# Designing a minibinder against a helix-turn-helix protein

The target is a DNA-binding helix-turn-helix protein from Anaerofustis stercorihominis, or possibly one domain of it.

Target sequence: MHAIYKSDTSLISAITKRIIRISEERKISIHSLAESSGIPPTTVYSLFDGKSQNPGIGVIYSLSRALDMKMDEFFSCDEMEELYKSELK

Starting binder, 92 residues: SEEDEEVLELFKKAIKHIFRLIDDGKISLDRADEDLNLVFKLQQFYVKGVEISDEDLEKFEDFISRAKAKGNDELYNALKSILKYIKKKMSQ

Modelled complex:
Amino acid sequence: MHAIYKSDTSLISAITKRIIRISEERKISIHSLAESSGIPPTTVYSLFDGKSQNPGIGVIYSLSRALDMKMDEFFSCDEMEELYKSELK
Amino acid sequence: SEEDEEVLELFKKAIKHIFRLIDDGKISLDRADEDLNLVFKLQQFYVKGVEISDEDLEKFEDFISRAKAKGNDELYNALKSILKYIKKKMSQ
């Protein structure tokens, strides 16, 4: 929906879509991911509830490490490409 | 526009290089967070017209200087090009 461009959360949406897709592929729960990352579950859940508008990069880094992914690898994905395409609209 | 696509590729490139610095342990997470937030803020100005301050521009010029001083040439070149397009957009 075009109203997404007026949202300040499109980057967070791309990040959460990436996490959901990886979690589905690896058959892990968000709770399990939060535990393995050492991030409080409430902090991780807030990314998906839309309550967090600007998570610190440390949170994203800890999640990427829990997924055994480099930051560069984590952000080289279809979800981020779709974000950039939507920004051109 | 073709120019807008080119500029967004510059932002993407800058962000990717910051991520590589994080992965290689060449930048602290606190510094990376500051630098990433600044790049995102400039992107939002470019794409959506979200206002940026003179202080934001000063911090971005400091970031360009740090990239050059540390020998991060690809990052430096991307940031310089971004600044040029930002100033062009500000004049419109």
């Amino acid at each position: 929906m075009h109203a997404i461009y007026k949202s300040d959360t499109s980057l967070i949406s791309a990040i959460t879509k990436r996490i959901i897709r990886i979690s589905e592929e690896r058959k892990i729960s968000i709770h399990s991911l939060a535990e393995s990352s050492g991030i409080p579950p409430t902090t991780v859940y807030s990314l998906f509830d839309g309550k967090s508008q600007n998570p610190g990069i440390g949170v994203i880094y800890s999640l990427s490490r829990a997924l055994d992914m480099k930051m560069d690898e984590f952000f080289s994905c279809d979800e981020m490409e779709e974000l950039y395409k939507s920004e051109l609209k | 526009s073709e120019e807008d696509e080119e500029v967004l590729e510059l932002f993407k490139k800058a962000i990717k290089h910051i991520f590589r610095l994080i992965d290689d342990g060449k930048i602290s997470l606190d510094r990376a967070d500051e630098d990433l937030n600044l790049v995102f803020k400039l992107q939002q100005f470019y794409v959506k017209g979200v206002e940026i301050s003179d202080e934001d521009l000063e911090k971005f010029e400091d970031f360009i200087s740090r990239a050059k001083a540390k020998g991060n040439d690809e990052l430096y070149n991307a940031l310089k090009s971004i600044l040029k397009y930002i100033k062009k957009k500000m004049s419109q």

The largely helical site combined the target's hydrophobic L11, I57, Y61, M71, F75, Y84 and L88 with its charged K70, D72, E81 and E87. The binder met it with its first two helices.

All structures and binding changes here are computational predictions, not experimental observations. Each round mutated the best binder so far, called the parent sequence.

## Round 1

F19V shrank a helix 1 residue that rested on target M71 and F75. The variant ranked about level with the parent sequence, which was kept. Valine reached both partners and target D72, while binder I15 picked up F75 and binder K16 lost its salt bridge to D72. An aromatic ring seemed dispensable here.

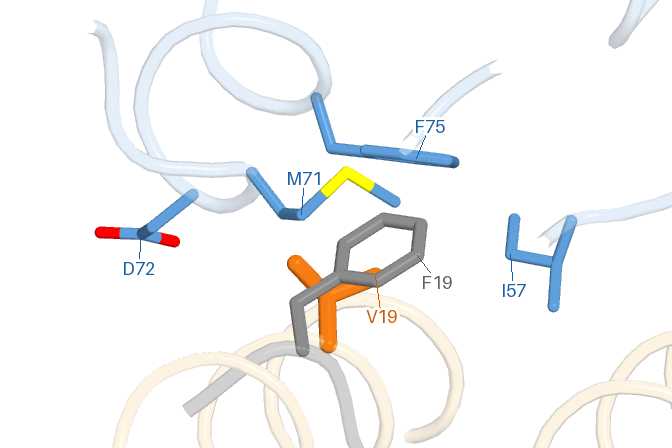
F19V near target M71, D72 and F75, with the old side chain gray, the new one orange and target residues blue. Here and below, any dashes link polar atoms that lie close in one sampled model; the text counts only contacts that most of the models share.

## Round 2

D23T changed a helix 1 aspartate that lay against target K70 and M71 and hydrogen-bonded to the backbone of M71 and D72. F40W enlarged a helix 2 contact with target L11. The pair was computed to be unfavorable. Tryptophan added target S10, but threonine kept only K70, and the binder's K16 salt bridge disappeared. Losing the backbone hydrogen bonds was a plausible cause, though neither mutation was tested alone.

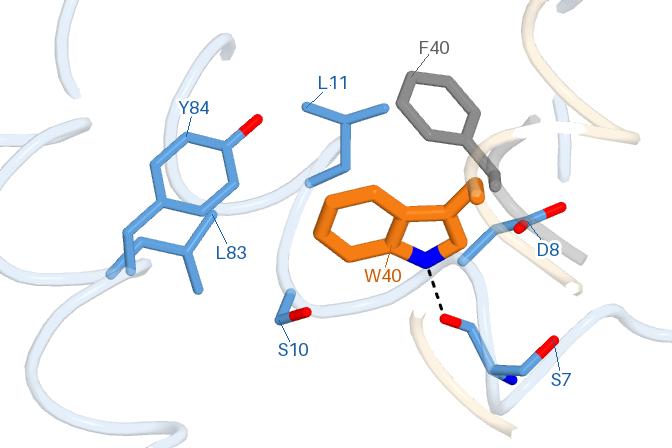
F40W beside target S10 and L11.

## Round 3

F19I put isoleucine in place of the ring against target M71 and F75. Predicted affinity hardly moved, and the mutation was dropped. Like valine, isoleucine touched target M71, D72 and F75, suggesting that this patch accepted several hydrophobic shapes.

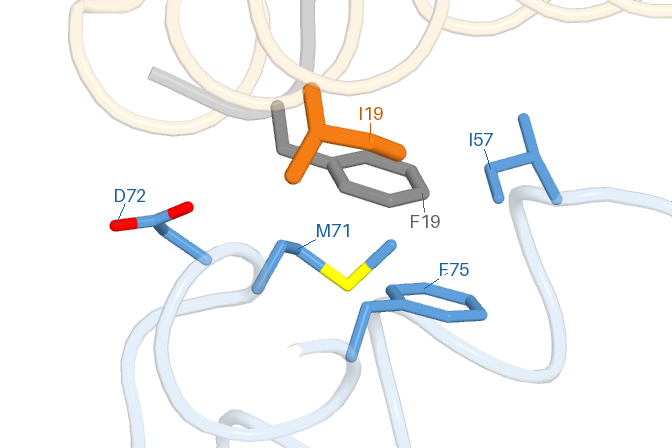
F19I facing target M71, D72 and F75.

## Round 4

Q43F replaced a helix 2 glutamine that only grazed target Y84 and E87. The calculation favored it, and it entered the parent sequence. Phenylalanine packed against both residues, and binder L8 and I15 also met Y84, although binder E5 left target L88. The ring probably filled a loosely occupied space beside the tyrosine.

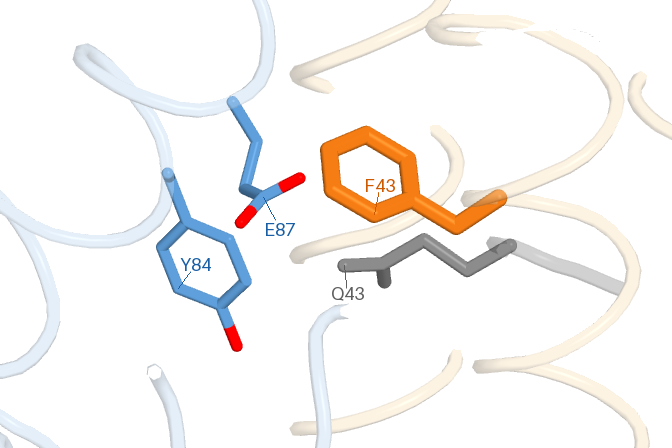
Q43F next to target Y84 and E87.

## Round 5

L8I altered a helix 1 contact with target Y84 and L88, F43Q removed the ring on Y84 and E87, and Q44R replaced a helix 2 hydrogen bond to E87. This combination ranked worse. Isoleucine kept its partners, but glutamine again made only glancing contact, and arginine merely brushed target S7 and D8. Given round 4, the missing ring likely contributed.

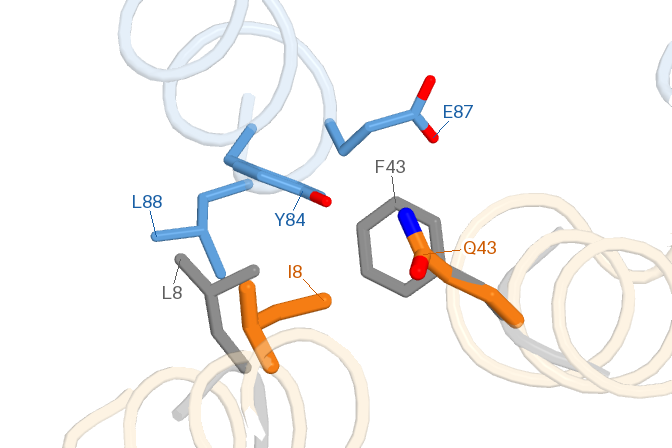
L8I and F43Q with target Y84, E87 and L88.

## Round 6

D23K reversed the charge of the residue bonded to the target backbone at M71 and D72, and Q44T shortened the glutamine bonded to target E87. Predicted affinity fell sharply. The complex could not be modelled reliably, so its contacts were unknown. Lysine cannot accept hydrogen bonds from backbone amides and might also have repelled target K70.

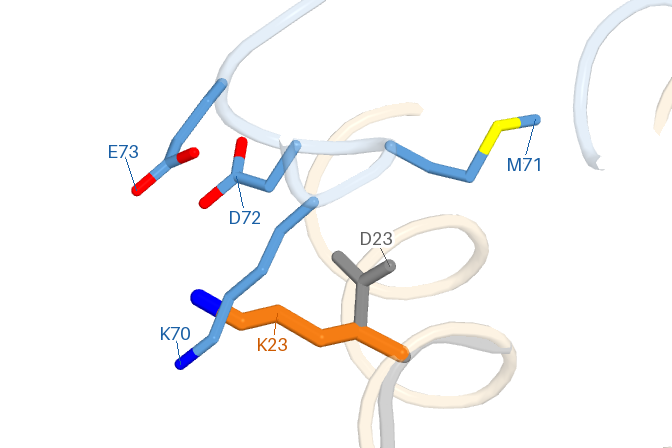
D23K laid onto the earlier design's pose, near target K70, M71 and D72.

## Round 7

D23W and Q44Y placed aromatic rings at the same two positions, which had hydrogen-bonded to the target's M71–D72 backbone and E87. The calculation strongly disfavored them, and again no trustworthy binding arrangement emerged. Every replacement of binder D23 had accompanied a setback, suggesting a need for its small carboxylate, but each had come with a second mutation.

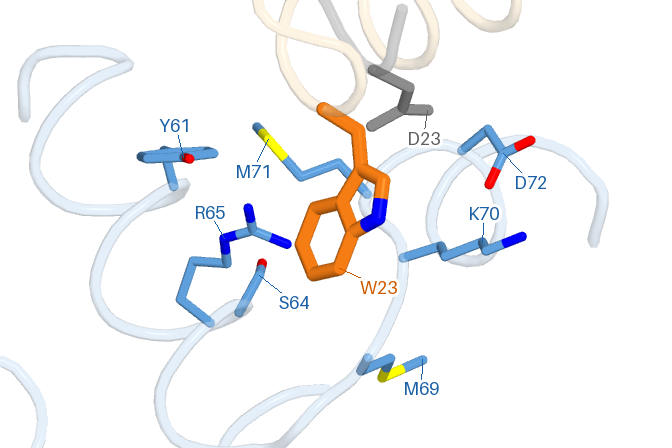
D23W near target Y61, K70, M71 and D72.

## Round 8

In helix 2, L38I changed a residue with no lasting target contact, and K48R changed a lysine salt-bridged to target E87. The pair was computed to be neutral and was not kept. Isoleucine stayed out of the interface and arginine formed the same bridge, apparently one positive charge standing in for another.

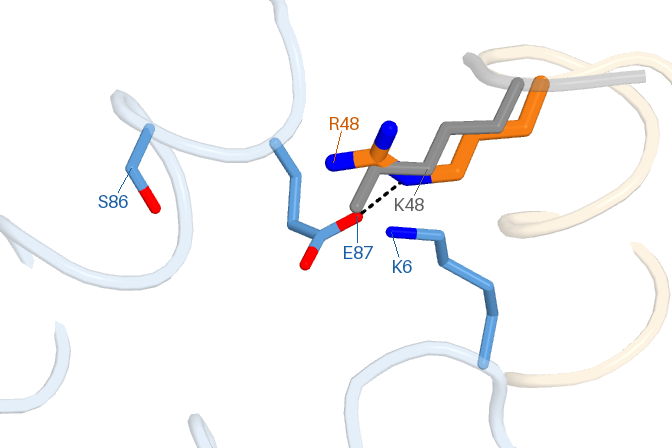
K48R beside target S86 and E87.

## Round 9

K12R changed a helix 1 lysine that paired with target E81 and leaned on Y84. I22V trimmed a contact with target Y61 and M71 from the same helix, and V50Y enlarged a loop residue outside the interface. Together they were expected to hurt badly. Arginine kept its partners, valine lost M71, and tyrosine found no steady partner. Thinner packing may have mattered, but the contacts did not explain so large a drop.

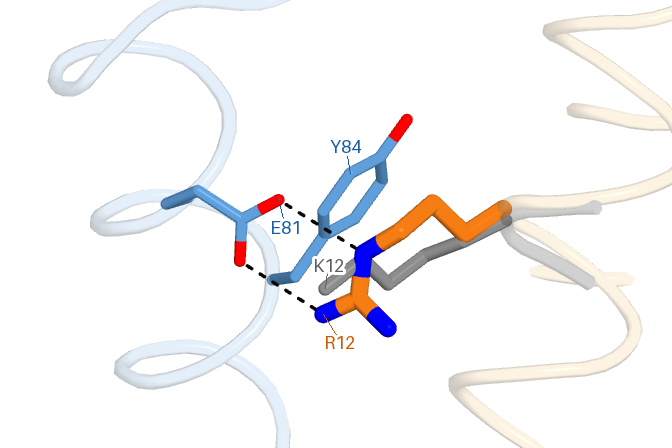
K12R with target E81 and Y84.

## Round 10

F19L changed the ring now lying on target M71, D72 and F75, while V47F enlarged a helix 2 valine against target E87. Predicted affinity rose, and both mutations joined the parent sequence. Each kept the same partners, and binder E5 regained target L88. Leucine may have fitted more snugly, or phenylalanine may have covered more of the glutamate's side chain; their contributions could not be separated.

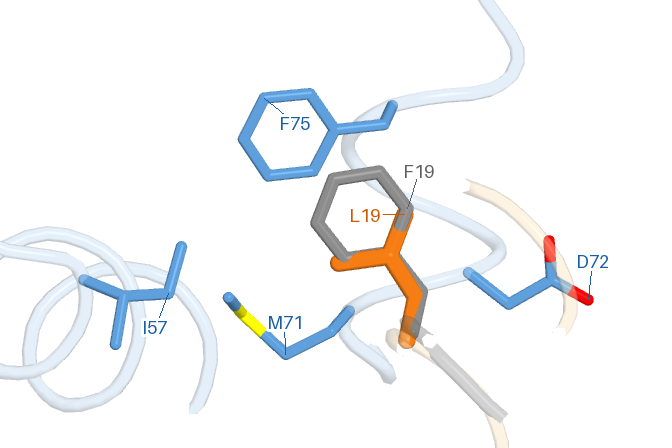
F19L against target M71, D72 and F75.

## Round 11

I15M altered a helix 1 residue at the edge of target Y84, I22K put a charge into the contact with Y61 and M71, and F40Y added a hydroxyl to the ring on L11. The variant ranked far worse. Methionine and lysine kept their predecessors' contacts, and tyrosine even gained a hydrogen bond to target D8. Holding a charged lysine against hydrophobic surface may have been costly, though this was not isolated.

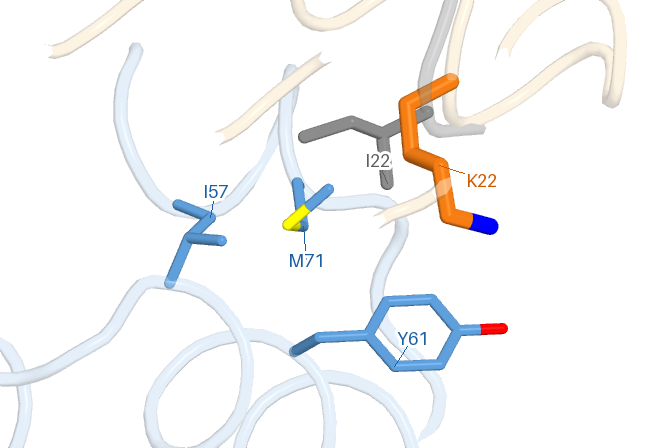
I22K among target I57, Y61 and M71.

## Round 12

In helix 2, L36M changed a contact with target I57, F40S removed the ring on target L11, and Q44Y replaced a glutamine that no longer had a steady partner. The set was disfavored by the calculation. Tyrosine settled on target E87, but methionine scarcely reached I57 and serine lost L11. The reduced hydrophobic packing probably outweighed the new contact.

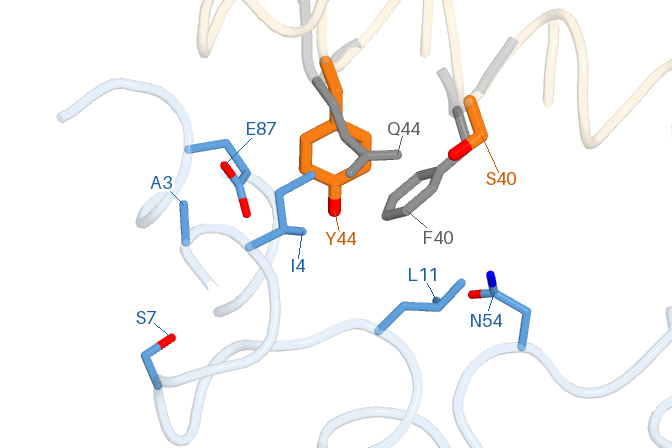
Q44Y and F40S, with target residues including L11 and E87.

## Round 13

L29D introduced a carboxylate where a helix 2 leucine rested on target Y61. This single mutation was computed to be highly unfavorable. Aspartate left Y61, only skimming target I57 and G58, and the binder shifted on the target. A short, charged side chain presumably could not replace the hydrophobic cover over the tyrosine ring.

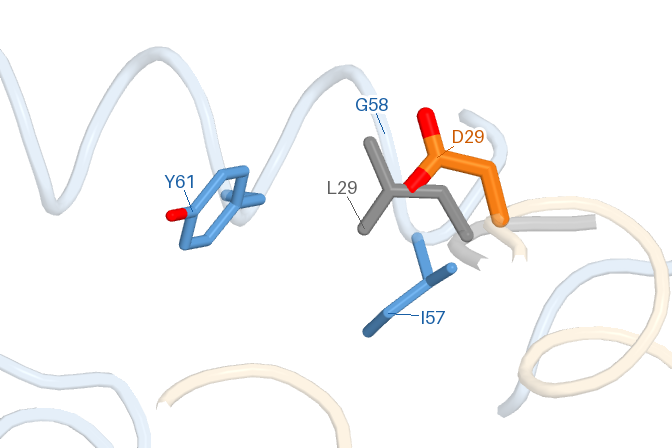
L29D near target I57, G58 and Y61.

## Round 14

L29F enlarged that same contact with target Y61, F43T removed the ring on Y84 and E87, and F47L reduced the side chain on E87. Predicted affinity was little changed, so the parent sequence stood. Phenylalanine spanned target I57, G58 and Y61, and leucine touched E87 and L88. However, threonine lost steady contact and binder K48 lost its salt bridge. Gains and losses may have cancelled.

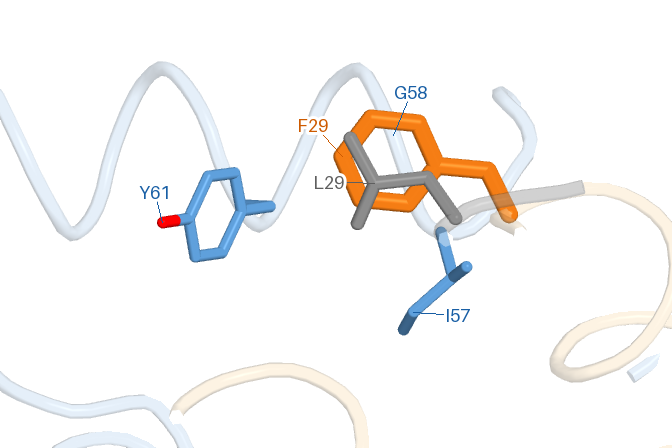
L29F alongside target I57, G58 and Y61.

## Round 15

L8I reshaped the contact with target Y84 and L88, K41A shortened a helix 2 lysine with no stable partner, and K48R changed the lysine paired with target E87. The trio was expected to help, and all were carried forward. Isoleucine kept its contacts and alanine made none. Arginine now bridged target D8 and E87 and hydrogen-bonded to S10, as its broad guanidinium group allows. This network was a plausible source of the gain, but K48R had not formed it in round 8, so the surrounding sequence probably mattered.

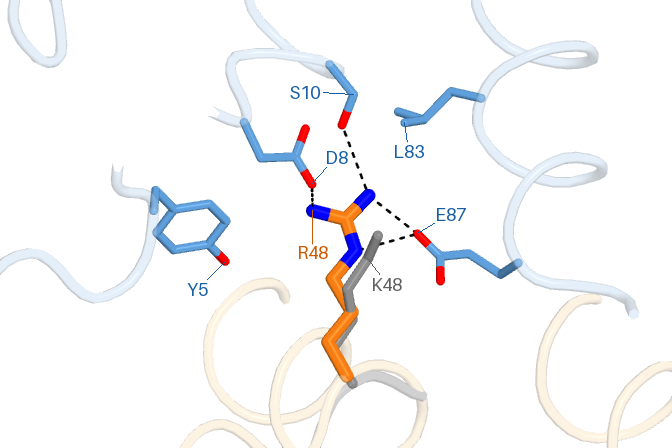
K48R among target D8, S10 and E87.

## Round 16

R48I replaced the arginine linking target D8, S10 and E87, and V50L changed the loop valine outside the interface. The result ranked much worse. Isoleucine retained only a faint contact with E87, and leucine had no steady partner. Losing the charged network was the likeliest explanation.

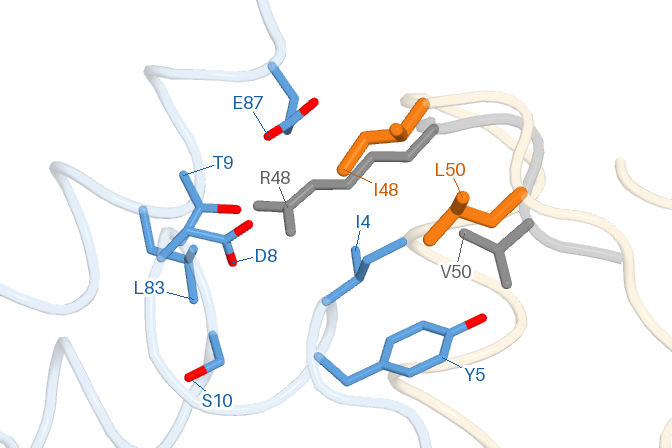
R48I and V50L, with target residues including D8, S10 and E87.

## Round 17

I8F enlarged the residue on target Y84 and L88, F40I shrank the one on L11, and R48N removed the charge serving D8, S10 and E87. Predicted affinity fell steeply. The binder moved, with phenylalanine now on target M80, E81 and Y84, and isoleucine hardly reaching L11. Asparagine touched E87 but cannot form salt bridges. This fitted round 16, although several contacts had weakened at once.

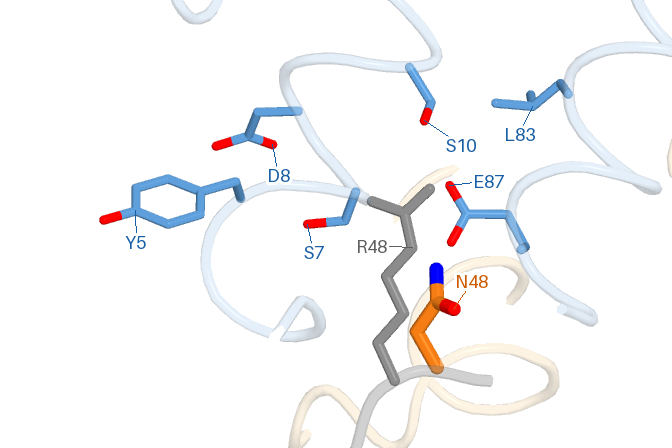
R48N near target D8, S10 and E87.

## Round 18

F40Y, this time alone, added a hydroxyl to the ring on target L11. The calculation showed no clear preference, and phenylalanine stayed. Tyrosine kept L11 without the hydrogen bond modelled in round 11. Its neutrality here suggested that the other mutations had driven that round's loss.

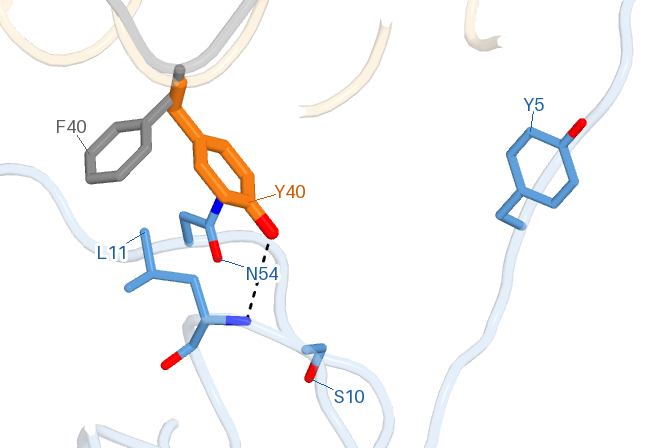
F40Y beside target S10 and L11.

## Round 19

D4K reversed a helix 1 charge on the fringe of target L88, and F40Y again modified the contact with L11. The pair ranked about the same and was not adopted. Tyrosine held L11 and binder R48 gained a hydrogen bond to the backbone of target T9. Lysine only brushed target E87 and L88, probably too loosely for its charge to matter.

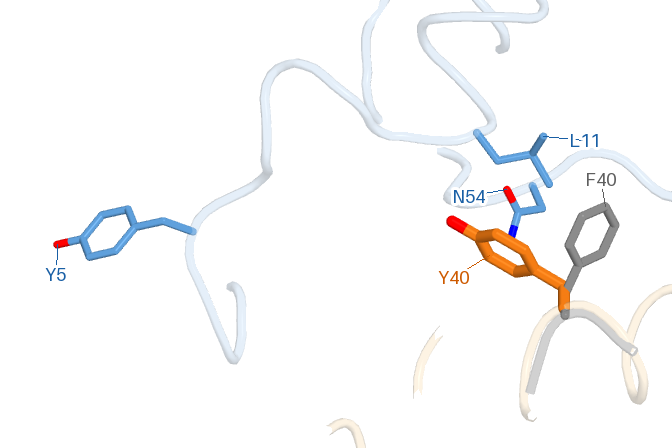
F40Y with target Y5, L11 and N54.

## What this target wants from a binder

The best design came from round 15 and carried L8I, F19L, K41A, Q43F, V47F and K48R. It ranked far better than the start, with a confidently predicted interface.

Final sequence: SEEDEEVIELFKKAIKHILRLIDDGKISLDRADEDLNLVFALFQFYFRGVEISDEDLEKFEDFISRAKAKGNDELYNALKSILKYIKKKMSQ

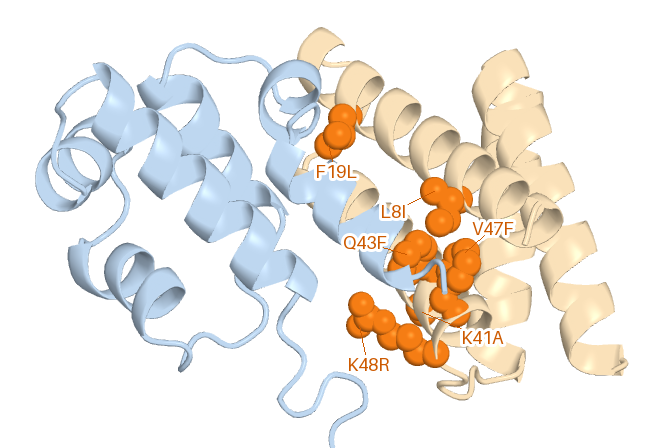
The final complex, with the target pale blue, the binder pale orange and side chains differing from the start as orange spheres.

The predictions favored hydrophobic cover across the site. The clearest cases were binder F43 on target Y84 and E87, and a nonpolar binder residue 29 on target Y61. Binder I8, I22, L36 and F47 extended that cover. Position 19 accepted several hydrophobic side chains against target M71 and F75, while position 40 did equally well with phenylalanine or tyrosine on target L11.

Among polar contacts, the predictions favored binder R48 between target D8, S10 and E87, and binder D23 against the target backbone at M71 and D72, though both inferences rested on combined mutations. Binder K12, K16 and R20 supplied positive charge to target E81 and D72, and binder D33 bonded to the backbone of target I57.

The calculations argued most directly against aspartate at binder position 29. Less certainly, they disfavored replacing D23, removing the positive charge at 48, shrinking or charging I22, and losing the ring at 40.